# A nanobody against ribonuclease VapC

The starting design is a 112-residue nanobody modelled against ribonuclease VapC from Burkholderiales. Every structure and binding effect described here is a computational prediction, not a measurement.

Target: MSLVHIDTSVLAKRYLHEPGSGEVDAMLAREDLRFGISDLVLVEMESIVARRRREPGGSAIDAAAIRLRLDGDLRTGFFHIVTLNASVLAEAQRLIAEASGGLSTLDSLHLASACTSGANILATDDRQLGRAARAVGLDVISFI

Starting nanobody: EVQLVESGGGLVQAGGSLRLSCVASGITIDGRFLAWYRQPPGNERDWVATILGKFRSYADSVKGRFTVSRDNAKNTLYLQMNSLEPEDTATYYCWDLKSNIWGQGTLVTVSS

Numbering runs sequentially along each chain, not by an antibody scheme. The nanobody's CDR2 lies along the target strand bearing Asp139 and Ile141, while CDR3 meets the target helix bearing Ala26 and Met27. Framework residues Tyr37 and Trp47 reach target loop residues Arg30 and Asp32, respectively. Each step mutates the incumbent, the best nanobody so far.

## Step 1: F33H

Problem: Phe33 in CDR1 rests against target Arg30, Leu33 and Ile141. Can F33H be regarded as beneficial for predicted engagement?

Solution: No, it is strongly detrimental, and no reliable pose emerges. The smaller, polar histidine probably suits this largely hydrophobic patch poorly.

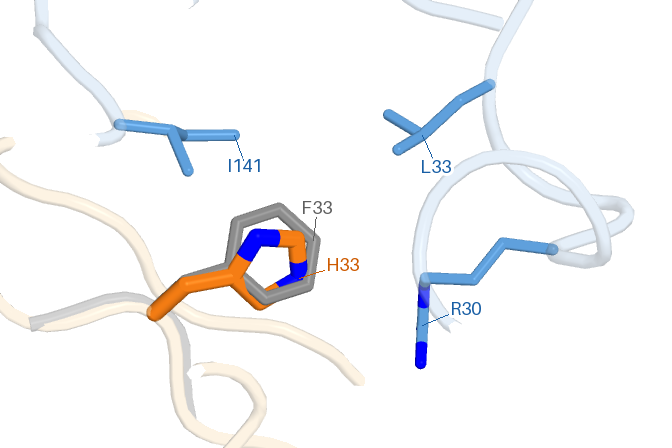
F33H overlaid on the incumbent's pose, with the old side chain gray, the new one orange, and target Arg30, Leu33 and Ile141 blue. Each close-up shows one of several predicted models, with close polar atoms joined by dashes; the discussion ignores those that don't recur across predictions.

## Step 2: L97S

Problem: Leu97 in CDR3 nestles against target Ala26, Met27 and Phe143. What does L97S do to predicted affinity?

Solution: It reduces it sharply, leaving the binding mode uncertain. Serine is likely too small and polar to cover these nonpolar side chains.

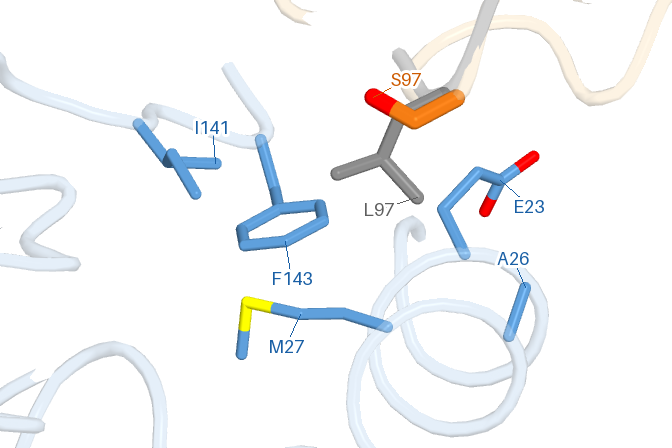
L97S overlaid near target Ala26, Met27 and Phe143.

## Step 3: L97N

Problem: Is L97N, at that same nonpolar patch, harmful or helpful to the modelled complex?

Solution: Very harmful, with no dependable placement. Asparagine approaches leucine's size, so polarity appears to matter as well as bulk.

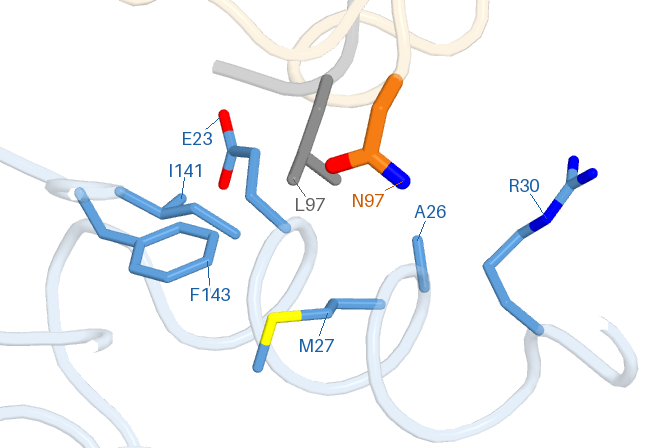
L97N near target Ala26, Met27 and Phe143.

## Step 4: G53Q and F55Y

Problem: In CDR2, Gly53 grazes target Asp139, and Phe55 contacts target Ser2, Leu33 and Ile121. Do G53Q and F55Y improve predicted binding?

Solution: Yes, it goes up, and the pair becomes the incumbent. Both new residues lean on target Asp139 and hydrogen-bond to it through their backbones. Gln53 also bonds to the backbone of target Val140, while Tyr55 gives up target Leu33. CDR2 seems better fastened to the strand, though neither mutation can be credited alone.

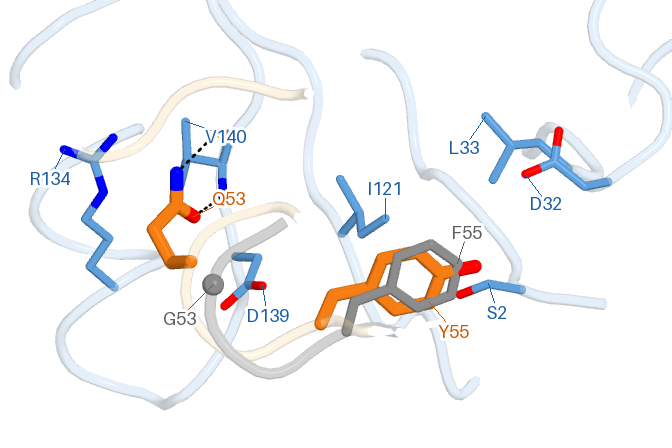
G53Q and F55Y near target Ser2, Ile121, Asp139 and Val140.

## Step 5: L52R and Y55T

Problem: Leu52 in CDR2 covers target Ile121 and Asp139 through Ile141; Tyr55 meets target Ser2, Ile121 and Asp139. Would the L52R and Y55T variant be preferred over the incumbent?

Solution: No, the incumbent is predicted to bind far better. The variant has no trustworthy pose. Burying a charge, losing the ring, or both could be responsible.

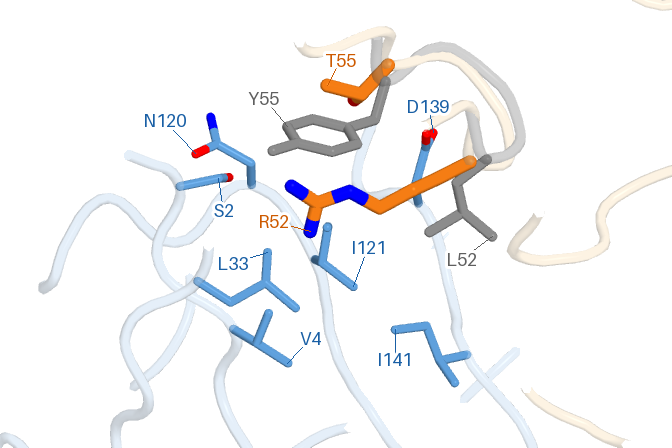
L52R and Y55T overlaid near target Ile121, Asp139 and Ile141.

## Step 6: I29L and K54N

Problem: Ile29 in CDR1 makes no lasting target contact. Lys54 in CDR2 hydrogen-bonds to the backbone of target Gly137 and, through its own backbone, to target Asp139. Can I29L with K54N be regarded as beneficial?

Solution: Yes, predicted binding improves, and both are carried forward. Leu29 likewise lacks steady contact. Asn54 keeps only the Asp139 bond, while Tyr55 gains a hydrogen bond to target Ser2. The loop may settle more favorably, but the mutations' effects are not separated.

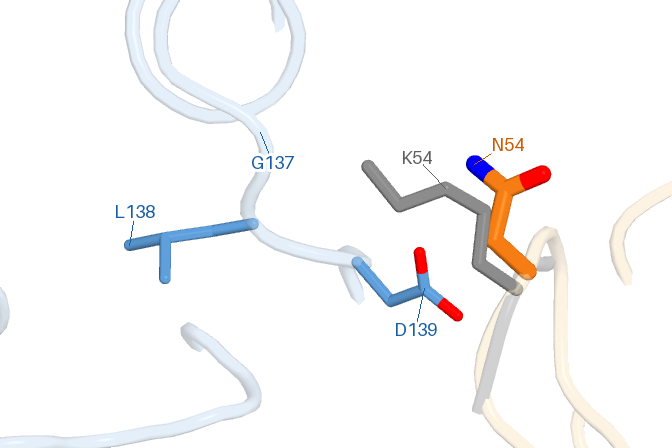
K54N beside target Gly137, Leu138 and Asp139.

## Step 7: N54F and L97I

Problem: Asn54's backbone bonds to target Asp139, and Leu97 now touches target Ile141 as well as Ala26, Met27 and Phe143. What do N54F and L97I do to computed affinity?

Solution: They reduce it greatly, and the pose is unresolved. Isoleucine's earlier branching may fit poorly, or phenylalanine may disturb CDR2.

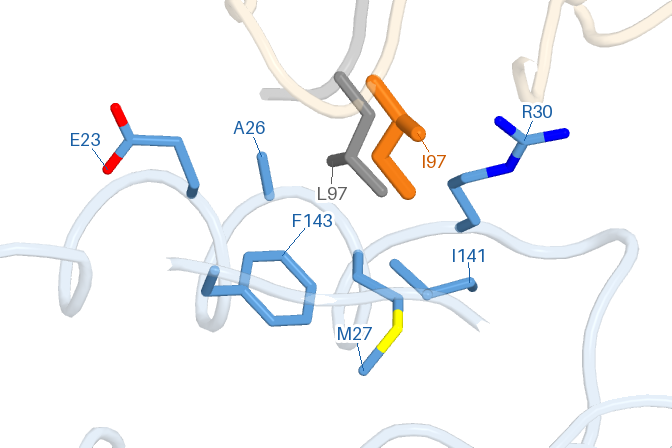
L97I near target Ala26, Met27, Ile141 and Phe143.

## Step 8: Q53K and Y55T

Problem: Gln53 bonds to target Asp139 and Val140; Tyr55 spans target Ser2, Ile121 and Asp139. Are Q53K and Y55T harmful or helpful?

Solution: Very harmful, by prediction. Thr55 hydrogen-bonds to target Asp139, but Lys53 only brushes it, forming no salt bridge. Position 55 loses target Ser2 and Ile121, and Leu52 loses target Val140 and Ile141, suggesting that CDR2 loosens.

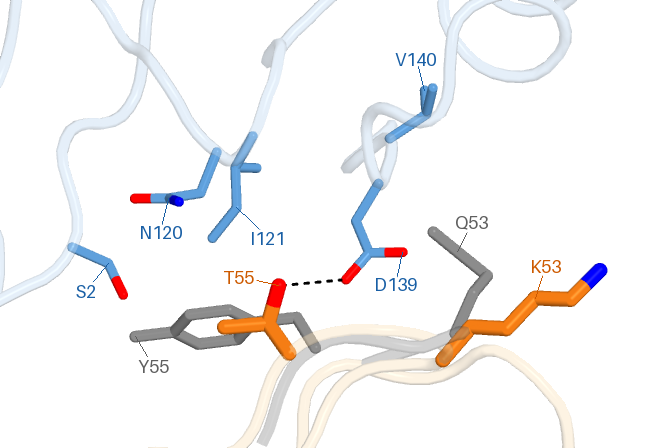
Q53K and Y55T near target Ser2, Ile121, Asp139 and Val140.

## Step 9: Y55F and L97W

Problem: Tyr55 hydrogen-bonds to target Ser2, and Leu97 sits by target Met27 and Phe143. Do Y55F and L97W make the nanobody bind better?

Solution: No, it is expected to bind much worse and cannot be placed reliably. The starting design accommodates Phe55, so tryptophan's bulk is the likelier cause, although the lost hydroxyl may contribute.

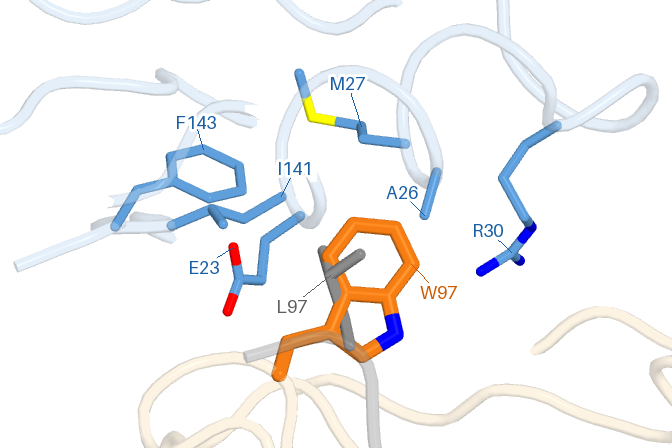
L97W near target Ala26, Met27 and Phe143.

## Step 10: T50V

Problem: Thr50 in CDR2 hydrogen-bonds to target Arg30. Would the T50V variant be preferred over the incumbent?

Solution: Yes, it is predicted to bind better and takes over. Val50 only skims target Arg30 and Asp32, so contacts do not explain the gain. Swapping a hydroxyl for a methyl might help the nanobody's own packing.

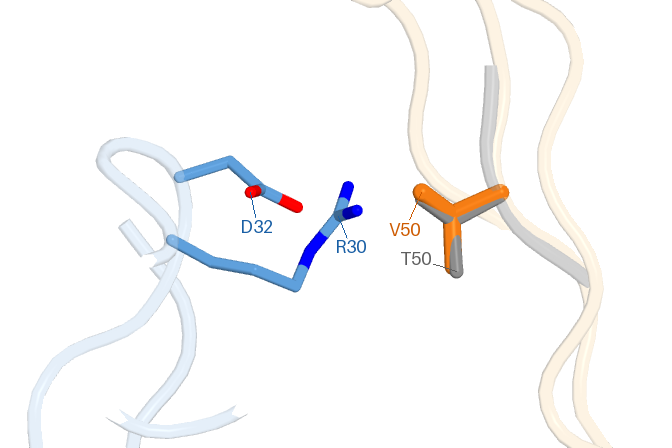
T50V beside target Arg30 and Asp32.

## Step 11: Y55R and L97T

Problem: Tyr55 now reaches target Asn120 alongside Ser2, Ile121 and Asp139, while Leu97 covers the target's Met27 and Phe143 patch. Can Y55R with L97T be regarded as beneficial?

Solution: No, the pair is highly detrimental in the model, yielding no credible arrangement. Threonine probably shares serine's shortcomings, and arginine may replace the ring poorly.

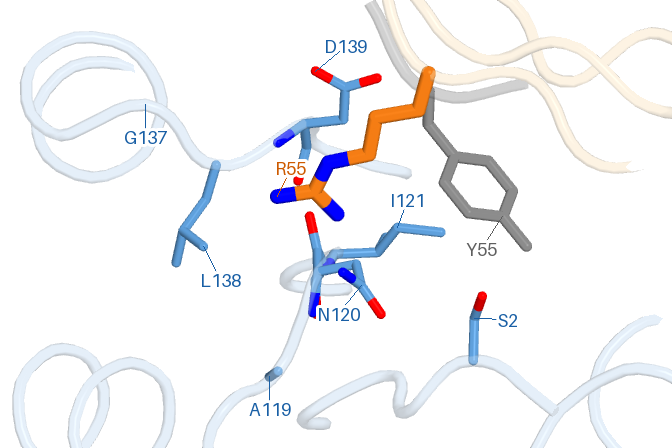
Y55R overlaid near target Ser2, Asn120, Ile121 and Asp139.

## Step 12: G31I and L52F

Problem: Gly31 in CDR1 lightly touches target Val140; Leu52 lies against that residue and target Ile121, Asp139 and Ile141. What do G31I and L52F do to expected affinity?

Solution: They lower it steeply, and the docking is uncertain. Both add bulk, so crowding is plausible.

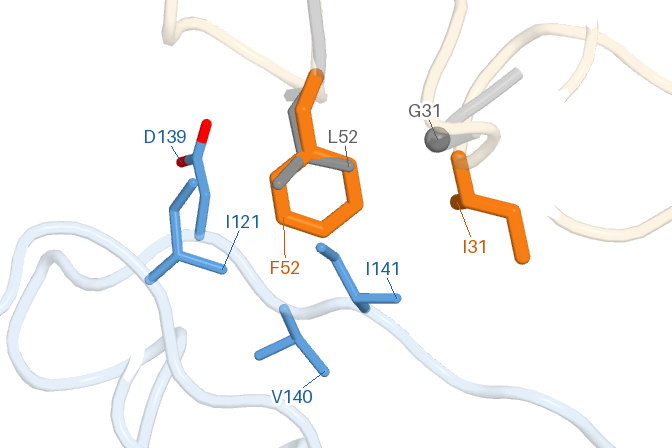
G31I and L52F overlaid near target Ile121, Val140 and Ile141.

## Step 13: G31A and Q53M

Problem: Gly31 skirts target Val140, while Gln53 bonds to target Asp139 and Val140 and now contacts target Arg134. Are G31A and Q53M harmful or helpful to the predicted complex?

Solution: Severely harmful, with no convincing pose. Methionine lacks glutamine's hydrogen-bonding amide, and position 31 may need glycine's flexibility or small size.

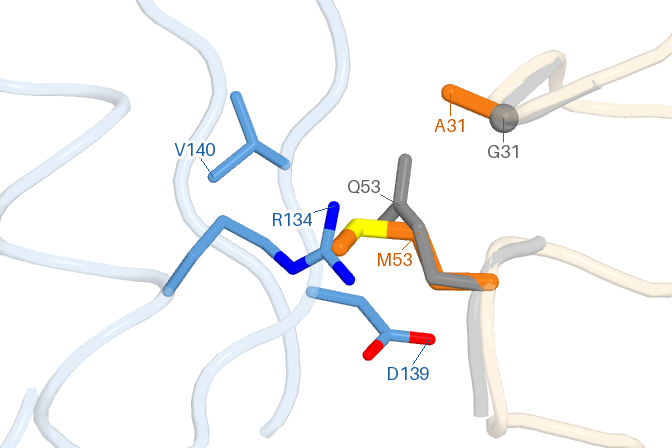
G31A and Q53M overlaid near target Arg134, Asp139 and Val140.

## Step 14: F33P and Y55G

Problem: Phe33 meets target Arg30, Leu33 and Ile141; Tyr55 meets target Ser2, Asn120, Ile121 and Asp139. Do F33P and Y55G improve modelled binding?

Solution: No, it falls heavily, and no clear pose remains. Removing both rings likely strips away packing, and proline may distort the backbone.

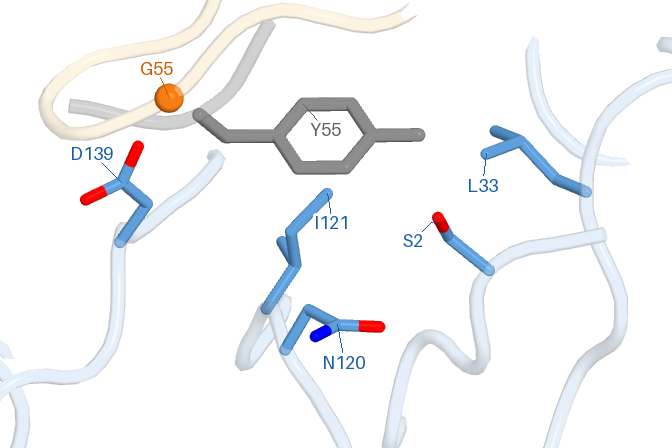
Y55G overlaid near target Ser2, Asn120, Ile121 and Asp139.

## Step 15: N54I

Problem: Asn54 holds target Asp139 through a backbone hydrogen bond. Would the N54I variant be preferred?

Solution: No, the incumbent is predicted to bind better. Ile54 keeps that bond and adds packing against target Asp139, but Leu52 and Gln53 both lose target Val140. The branched side chain probably shifts its neighbors.

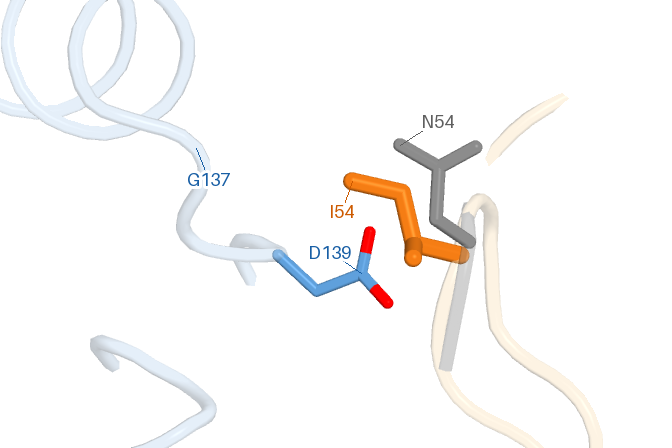
N54I beside target Gly137 and Asp139.

## Step 16: A35D and N54H

Problem: Ala35 in CDR1 just reaches target Arg30, and Asn54 bonds to target Asp139. Can A35D with N54H be regarded as beneficial?

Solution: No, it is predicted to be detrimental. Salt bridges join Asp35 to target Arg30 and nanobody Asp30 to target Arg134, and His54 adds a hydrogen bond to target Asp139. However, Phe33 and Tyr37 lose target Arg30, and Leu52 loses target Val140. The new polar contacts apparently do not repay the rearrangement.

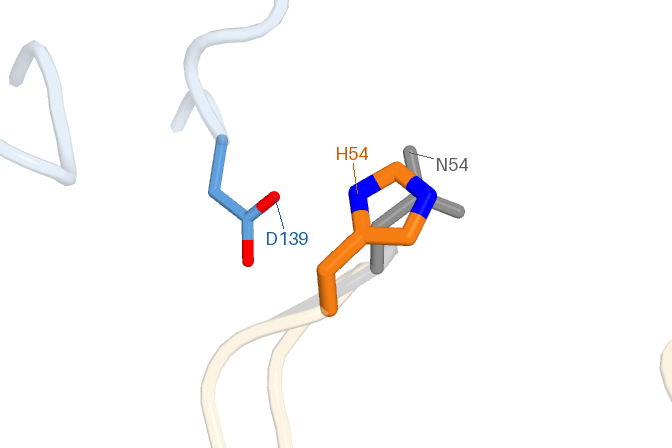
N54H beside target Asp139.

## The resulting design

The best design is the step 10 incumbent, carrying I29L, T50V, G53Q, K54N and F55Y. It is predicted to bind far better than the start, with a confidently modelled interface.

Final nanobody: EVQLVESGGGLVQAGGSLRLSCVASGITLDGRFLAWYRQPPGNERDWVAVILQNYRSYADSVKGRFTVSRDNAKNTLYLQMNSLEPEDTATYYCWDLKSNIWGQGTLVTVSS

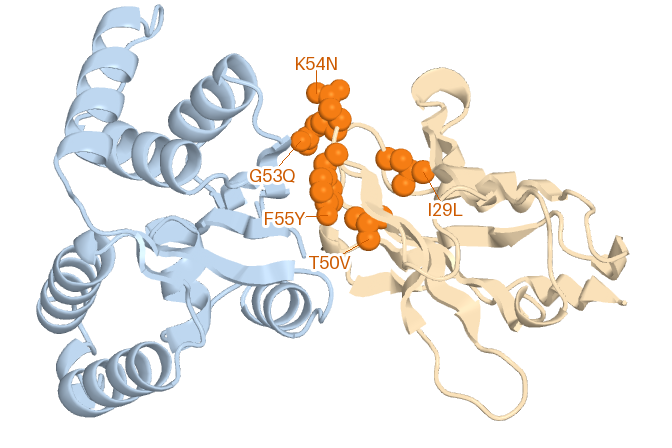
The final complex, with the target pale blue, the nanobody pale orange and mutated side chains as orange spheres.

## What this target wants

The predictions favor a nonpolar center: nanobody Phe33, Leu52 and Leu97 surrounding target Ile141, with Leu97 also covering target Ala26, Met27 and Phe143. Along the target's Asp139 strand, they favor glutamine at 53, compact polar asparagine at 54 and tyrosine at 55, all making backbone hydrogen bonds. Valine is preferred to threonine at 50. At the edges, Tyr37 and Trp95 retain target Arg30, Trp47 retains target Asp32, and Lys98 bonds to the backbone of target Ile144, though none of these is varied.

The predictions disfavor polar replacements at 33 and 97 and isoleucine at 54. Evidence from paired mutations also cautions against enlarging Gly31, replacing Leu52, reshaping Leu97 or removing the ring at 55. Added hydrogen bonds and salt bridges appear unhelpful when they cost existing packing.